# Shaping a minibinder against a cupin protein

The starting design is a helical minibinder of 86 residues. Its first two helices and the loop between them lie across strands and loops of the target, a quercetin dioxygenase-like cupin family protein from Planococcaceae.

Starting design: RTALAQLRQVAIELNILTEEEDLDALYRQFFSHVEAAWRARGDQRVVRREARLALPFVQELRRKLRGEGREYAERAERLVREVIGQ

Target: MAVKNLQDLQTYDEEKMAKQIIFNEPKSKAIAFNFLPGQAMPQHGHPHKNAFVFVIEGEGICSLDHIDSAIQQGDAIHCNPQQKISIKNTGAASMTVYVVLSEE

Predicted structure:
């Protein structure tokens, strides 16, 4: 089914951020990341891809090429193929981000 | 830091580097054994056993990953072997 509810798919891992591939297409991919308080997506990049990040729930800090920004539900972030990104749940509640990776 | 602690940290960092479905599946198998070793860190017999079980999965990750992901998998494999040897 091409329609999926992200709240129905919110699963958490006590040891690390939870990663769940939502859609996987030839030139694009959608992934949900679910964070308990204090969990982080380590710094990384996506060579040859654009990453579009949407904060679905919660709040935290996004570091894009070492520049920190506070992020919260409703925010959208773009990481281009030359940039590196990290995300940390600095809130007291869970955090979910939805990421679309697209070949450039 | 102990070799096991370093291994667990590298394994946590590998999570974001395994975004393809086949890599994610291998990663989950690898991580399950690293975490089992971590939970048993007071019992070297169990730690070594779990590290040995993790080895084929991290070897396959190393073969499939490129760039930064491969570098992390190579470091993880070296740490797995170090834990096995302790």
């Amino acid at each position: 089914m091409a329609v999926k509810n992200l709240q129905d798919l919110q699963t958490y891992d006590e040891e690390k951020m939870a990663k769940q591939i939502i859609f996987n297409e030839p030139k694009s991919k959608a992934i949900a990341f679910n964070f308990l308080p204090g969990q982080a997506m380590p710094q990384h990049g996506h060579p040859h891809k654009n990453a579009f990040v949407f904060v679905i729930e919660g709040e935290g800090i996004c570091s894009l090429d070492h520049i920190d920004s506070a992020i919260q539900q409703g925010d959208a972030i773009h990481c281009n193929p030359q940039q590196k990104i990290s995300i940390k749940n600095t809130g007291a509640a869970s955090m979910t981000v939805y990421v679309v990776l697209s070949e450039e | 830091r102990t070799a096991l602690a370093q291994l667990r940290q590298v394994a946590i960092e590998l999570n974001i580097l395994t975004e393809e479905e086949d890599l994610d599946a291998l990663y989950r198998q690898f991580f399950s054994h690293v975490e089992a070793a971590w939970r048993a860190r007071g019992d070297q017999r169990v730690v070594r056993r779990e590290a040995r079980l993790a080895l084929p999965f991290v070897q396959e990750l190393r073969r499939k990953l490129r760039g930064e992901g491969r570098e992390y998998a190579e470091r993880a494999e070296r740490l797995v072997r170090e834990v096995i040897g302790q």

Helix 1 sets Ile16 among mostly nonpolar target side chains, Asn15, Thr18 and Asp24 gather around target Lys19, and helix 2 runs past target Glu15 and Lys16. Here and below, residues belong to the binder unless marked as the target's.

All structures and outcomes are a computer model's predictions about the interface, with nothing measured. Each trial modifies the best design so far and is compared with it, and substitutions are carried forward only where stated.

## Helices 1 and 2

Arg8 forms a salt bridge with target Glu15, Asn15 hydrogen-bonds to target Met17 and Lys19, Glu19 meets target Ile31 and His46, and Tyr27 leans on target Lys16. What does R8K/N15W/E19R/Y27K do? It is expected to reduce affinity sharply. No reliable bound arrangement emerges, and the blame cannot be assigned to any one substitution.

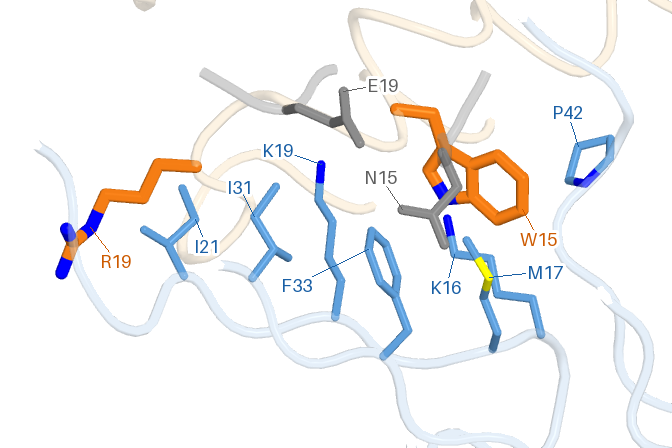
N15W and E19R near target Lys16, Met17, Lys19 and Ile31, with old side chains gray, new ones orange and target residues blue. Throughout, dashed lines are the polar contacts of just the one model drawn; a bond that most other predictions lack is treated as absent in the text.

What if Y27A alone removes the ring lying against target Lys16? The modelled interaction gets much weaker, and the binder can no longer be placed with confidence. An aromatic ring can cover the hydrocarbon stem of a lysine, which alanine is probably too short to do.

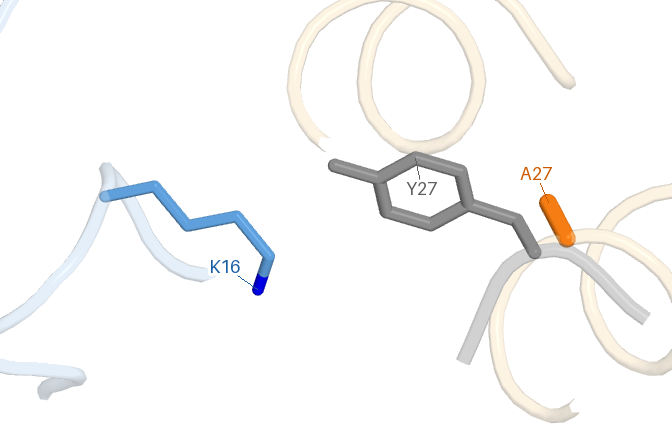
Y27A beside target Lys16.

One helical turn along, Phe31 rests on target Glu15 and Lys16. How does F31E fare? This is expected to reduce affinity greatly, leaving no dependable complex. Glutamate plausibly gives up nonpolar packing while bringing a negative charge near target Glu15.

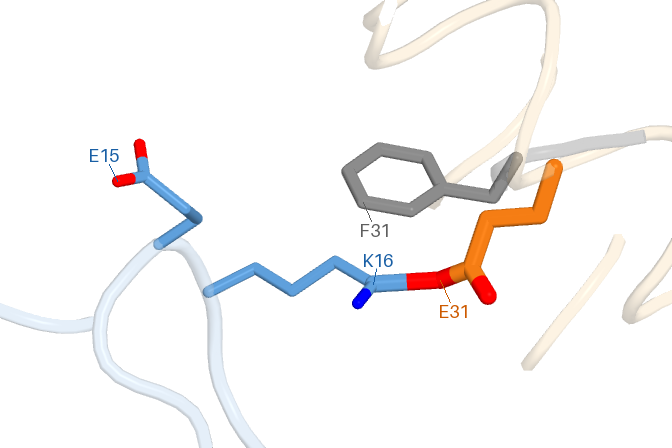
F31E beside target Glu15 and Lys16.

Ile16 nestles among target Met17, Phe33, Met41, Pro42 and His44, while Arg28 hydrogen-bonds to the backbone of target Lys19. What follows from I16M/R28I? The modelled interaction gets far weaker, with no trustworthy placement. Methionine may fit the pocket poorly, and an isoleucine side chain cannot donate a hydrogen bond, so either could be responsible.

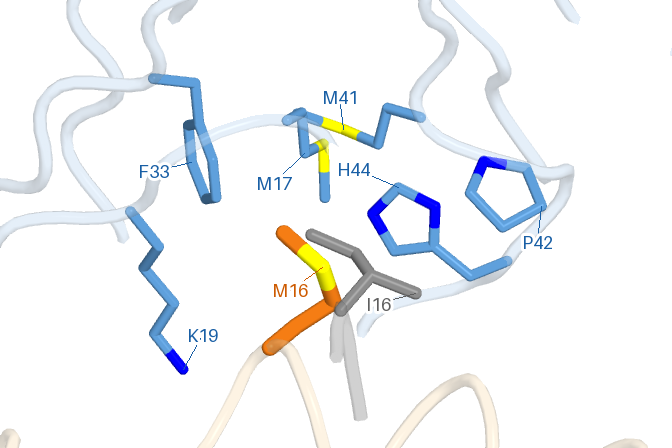
I16M among target Met17, Phe33, Met41, Pro42 and His44.

Glu13 lies against target Pro42, and Glu35 against the similarly charged target Glu15. Where does E13D/E35R lead? The modelled interaction gets much stronger, and both substitutions are carried forward. The binder's Asp13 only grazes target Pro42, while Arg35 forms salt bridges with the target's Asp13 and Glu15, despite lying near target Lys16. Turning repulsion into attraction is the likely explanation, although the trial does not separate the substitutions.

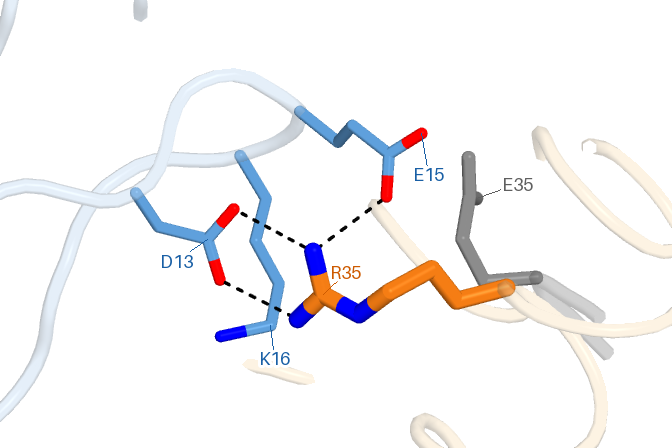
E35R with target Asp13, Glu15 and Lys16.

With Phe31 on target Lys16 and Arg35 paired with those acidic residues, what does F31Y/R35Y bring? It is expected to reduce affinity by a wide margin. Tyr31 still rests on target Lys16 and Tyr35 on target Glu15, but the salt bridges from position 35 are gone. Their loss may explain the result, though the added hydroxyl at 31 could also contribute.

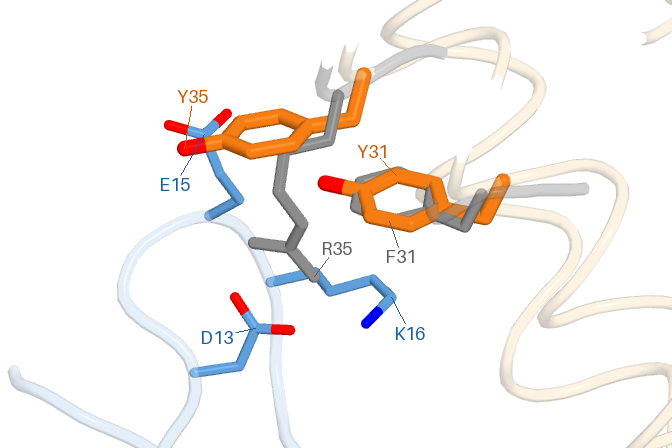
R35Y and F31Y facing target Asp13, Glu15 and Lys16.

## The connecting loop and its flanks

Ile12 and Tyr27 both touch target Lys16, Leu17 brushes target His44, and Glu19 meets target Ile31 and His46. What comes of I12V/L17I/E19Q/Y27F? The modelled interaction gets far weaker, and there is no reliable structure to explain why. Substitutions that each look conservative need not be harmless together.

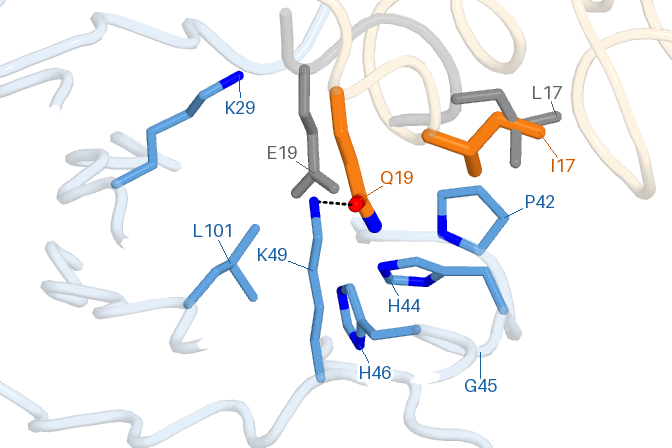
E19Q and L17I near target Lys29, His44, His46 and Leu101.

Thr18 hydrogen-bonds to target Lys19 through both backbone and side chain. What happens with T18I? It is expected to reduce affinity. Ile18 keeps only the backbone bond, and neighbouring Glu19 leaves target Ile31 and His46 for target Lys29 and Lys49. The threonine hydroxyl probably helps hold the loop in position.

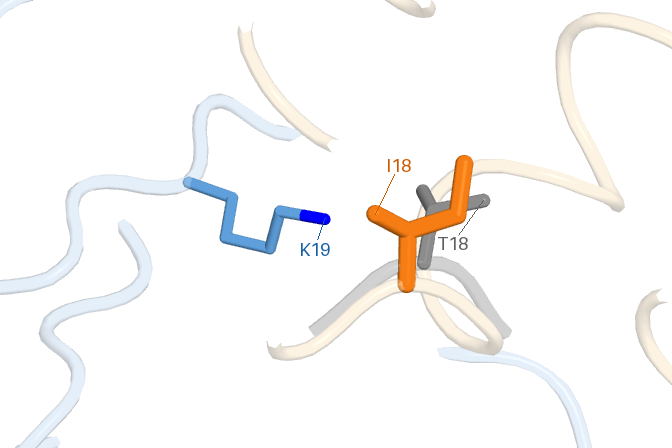
T18I beside target Lys19.

Consider Ile16 in its pocket, Glu20 paired with target Lys29 and Lys49, Phe31 on target Lys16, and Arg35 at the target's acidic loop. How does I16M/E20F/F31E/R35P compare? The modelled interaction gets much weaker, and no convincing complex forms. F31E was already costly alone, and the further loss of charge pairs, along with a proline inside a helix, may compound the damage.

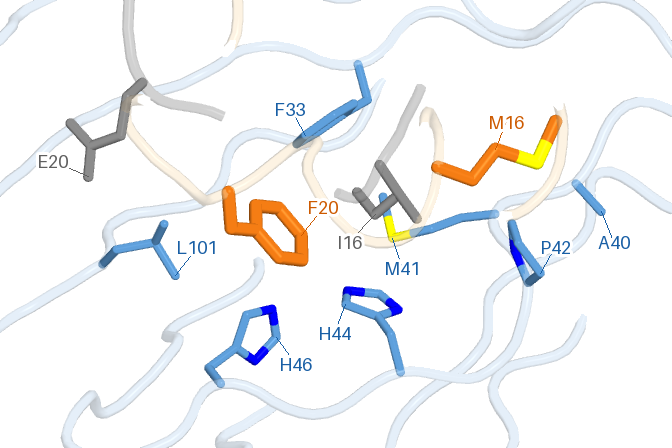
I16M and E20F with target Phe33, Met41, Pro42, His44 and His46.

What about I16V, which takes one carbon from the side chain among target Met17, Phe33, Met41, Pro42 and His44? This is expected to enhance affinity, and it is kept. Val16 retains all those partners, while the binder's Asp13 settles on target Pro42 and Glu68 hydrogen-bonds to the backbone of target Gly45. The smaller residue may let the surrounding surfaces sit closer.

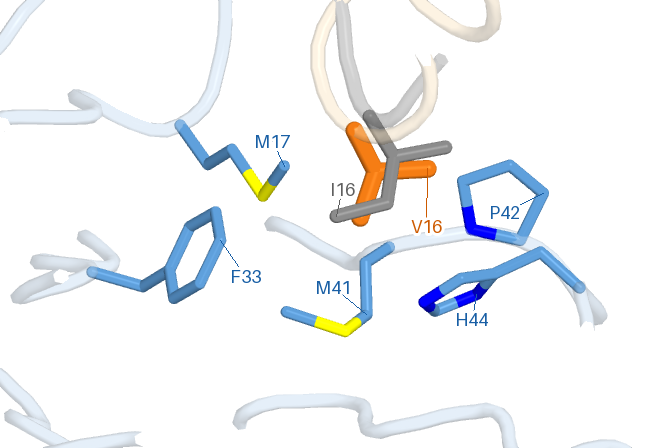
I16V among target Met17, Phe33, Met41, Pro42 and His44.

## Around the target's Glu15, Lys16 and Lys19

Arg39 makes a salt bridge with target Glu15. What does reversing its charge with R39D do? The modelled interaction gets weaker. Asp39 puts one carboxylate near another, and a new salt bridge from Arg8 to target Glu15 apparently fails to compensate.

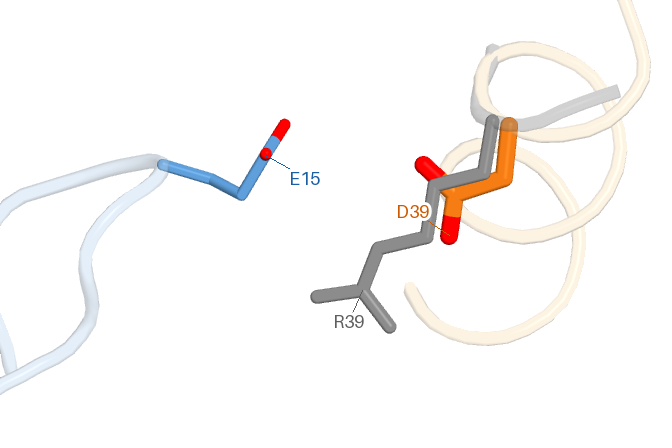
R39D beside target Glu15.

Ile12 and Tyr27 contact target Lys16, Glu19 reaches target Ile31, His46 and Leu101, and Arg35 pairs with target Asp13 and Glu15. What should we make of I12W/E19S/Y27F/R35K? It is expected to reduce affinity steeply, and the binder's placement becomes uncertain. Tryptophan's bulk or the missing tyrosine hydroxyl might matter, but keeping a positive charge at 35 is not enough to protect this combination.

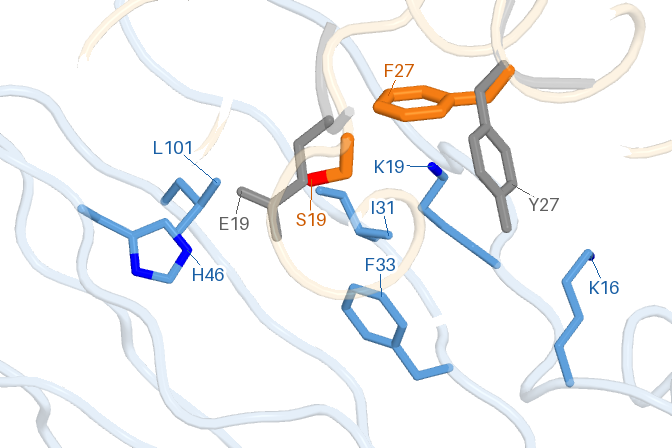
E19S and Y27F, laid onto the earlier design's pose, near target Lys16, Ile31, His46 and Leu101.

Asn15 hydrogen-bonds to target Lys19 and to the backbone of target Met17. How does the interface respond to N15D? Predicted affinity stays about the same, so asparagine remains. Asp15 gains salt bridges with target Lys16 and Lys19 but gives up the earlier hydrogen bonds, which suggests a roughly even trade.

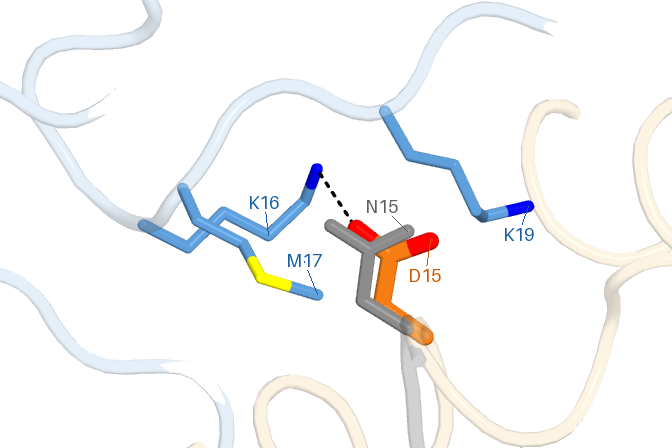
N15D with target Lys16, Met17 and Lys19.

Suppose Asn15 changes together with Ile12 and Phe31, both on target Lys16, and Glu21, on target Ile21 and Asn24. What does I12E/N15H/E21Y/F31Y give? The modelled interaction gets far weaker. Much of the packing survives and His15 hydrogen-bonds to target Lys16, but the bond to target Met17 disappears and Glu19 leaves target Ile31 and His46. The contacts do not clearly account for so large a drop.

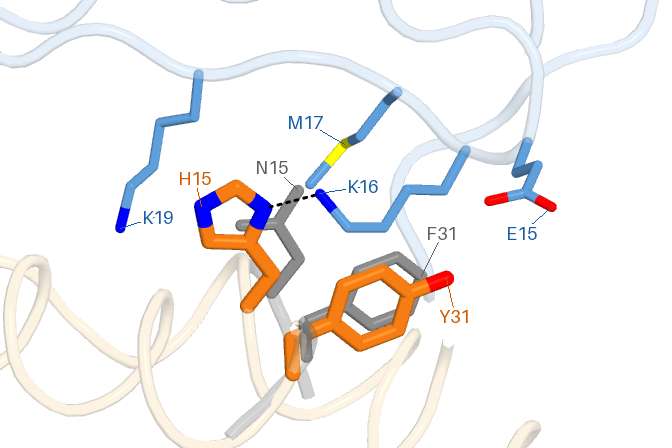
N15H and F31Y near target Glu15, Lys16, Met17 and Lys19.

## The target's strands and His44 loop

Leu17 skims target His44, Glu19 contacts target Ile31, His46 and Leu101, Arg28 bonds to the backbone of target Lys19, and Gln44 has no lasting target partner. What results from L17F/E19L/R28E/Q44R? The modelled interaction gets stronger, and all four join the best design so far.

Phe17 rests on target His44, Leu19 lies against target Lys19 and Ile31 with a backbone hydrogen bond to target Lys29, and Glu28 forms a salt bridge with target Lys16. Arg44 still makes no steady contact. Better nonpolar packing and charge pairing are both plausible causes, but no substitution can be credited alone.

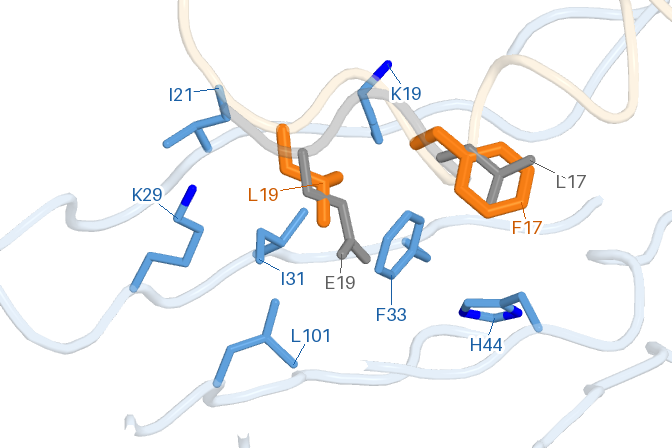
E19L and L17F with target Lys19, Lys29, Ile31 and His44.

Glu20 engages target Asn24 and Lys29, and Arg39 pairs with target Glu15. What is the effect of E20S/R39H? The modelled interaction is essentially unchanged, and neither is kept. Ser20 makes only glancing contact, but His39 hydrogen-bonds to target Glu15 and Arg8 forms a salt bridge with it, perhaps offsetting the losses.

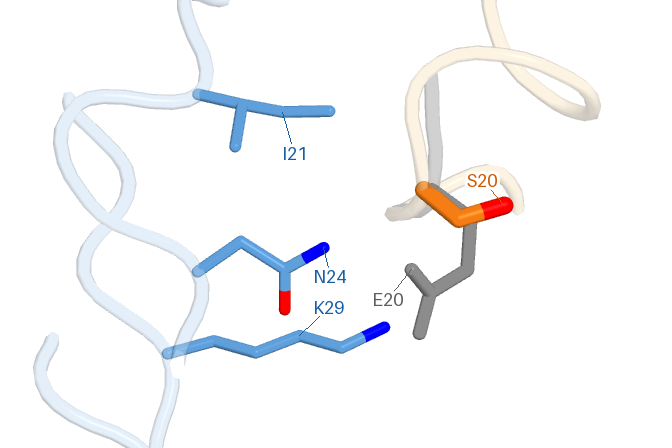
E20S near target Ile21, Asn24 and Lys29.

On helix 4, Tyr72 just reaches target Pro42 and Gln43. Does Y72F shift the balance? Expected affinity holds about level, and tyrosine stays. Phe72 has no persistent target contact, so the hydroxyl probably contributed little.

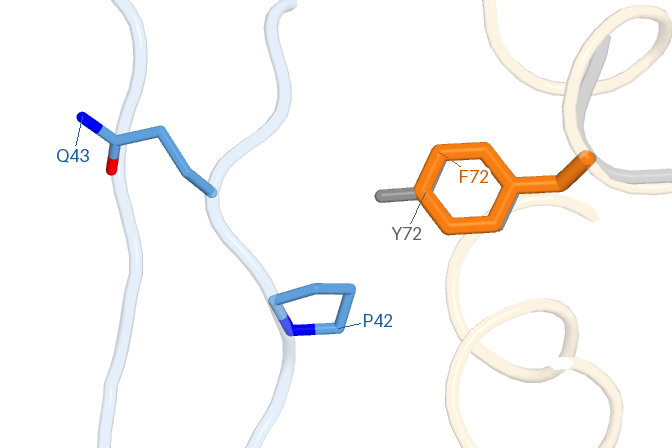
Y72F near target Pro42 and Gln43.

Asn15 bonds to target Met17 and Lys19, Leu19 covers target Ile31, Arg35 pairs with the target's acidic loop, and Glu68 engages target His44, Gly45 and Lys84. How does N15L/L19F/R35D/E68H perform? It is expected to reduce affinity severely. Phe19 reaches target Ile31, Phe33 and Leu101, but Leu15 loses the hydrogen bonds, Asp35 faces the like charge of target Glu15, and His68 scarcely meets target Lys84. Val16 also loses target Phe33 and Met41. These losses probably outweigh the new packing.

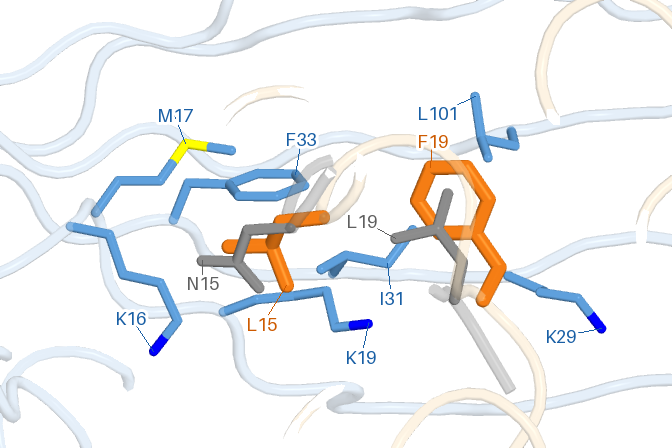
L19F and N15L with target Met17, Lys19, Ile31, Phe33 and Leu101.

The binder's Asp13 rests on target Pro42, while Glu20, Arg35 and Glu68 pair with target Lys29, Glu15 and Lys84 respectively. What does D13S/E20R/R35A/E68H do? The modelled interaction gets weaker. Ser13 keeps its contact and His68 moves to target Pro47, but those salt bridges vanish and Val16 loses target Met17 and Phe33. Poorer charge matching and looser seating are likely contributors.

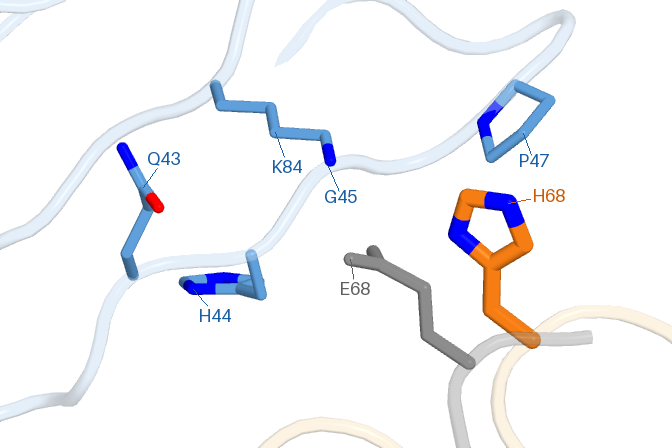
E68H near target His44, Gly45, Pro47 and Lys84.

## The whole interface

The best design overall carries E13D/I16V/L17F/E19L/R28E/E35R/Q44R, a combination expected to enhance affinity greatly over the start.

Its sequence: RTALAQLRQVAIDLNVFTLEEDLDALYEQFFSHVRAAWRARGDRRVVRREARLALPFVQELRRKLRGEGREYAERAERLVREVIGQ

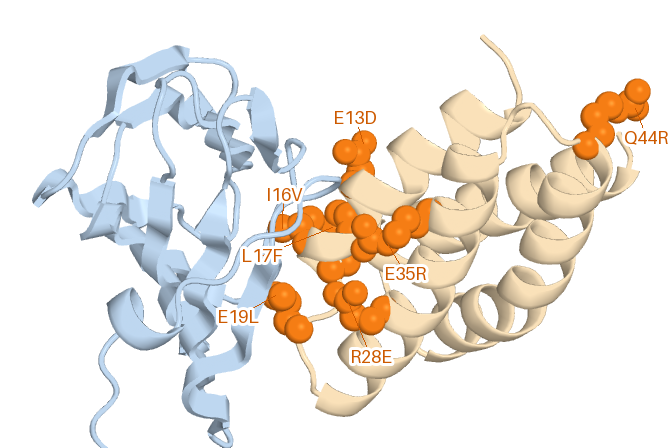
The whole final complex, with the target pale blue, the binder pale orange and side chains that differ from the start as orange spheres.

So what does this target want? The predictions favor a compact nonpolar residue at binder position 16, in the pocket of target Met17, Phe33, Met41, Pro42 and His44, with valine preferred to isoleucine. Phenylalanine at 17 and leucine at 19 extend the packing to target His44 and Ile31, although they were favored only within a group. Against target Lys16, the aromatic Tyr27 and Phe31 each have support from a single substitution.

Around that packing, the predictions favor matched polar partners. Target Lys19 suits threonine at 18 and asparagine or aspartate at 15, with Asp24, which was never varied, close by. The target's Asp13 and Glu15 suit arginine at 35, backed by a positive or hydrogen-bonding residue at 39. Glutamates at 28 and 68 complement target Lys16 and Lys84, though neither was tested alone, while positions 20 and 72 appear more forgiving.

The predictions argue against acidic residues at 31, 35 or 39, against cutting away the ring at 27 or the hydroxyl at 18, and, less certainly, against methionine at 16.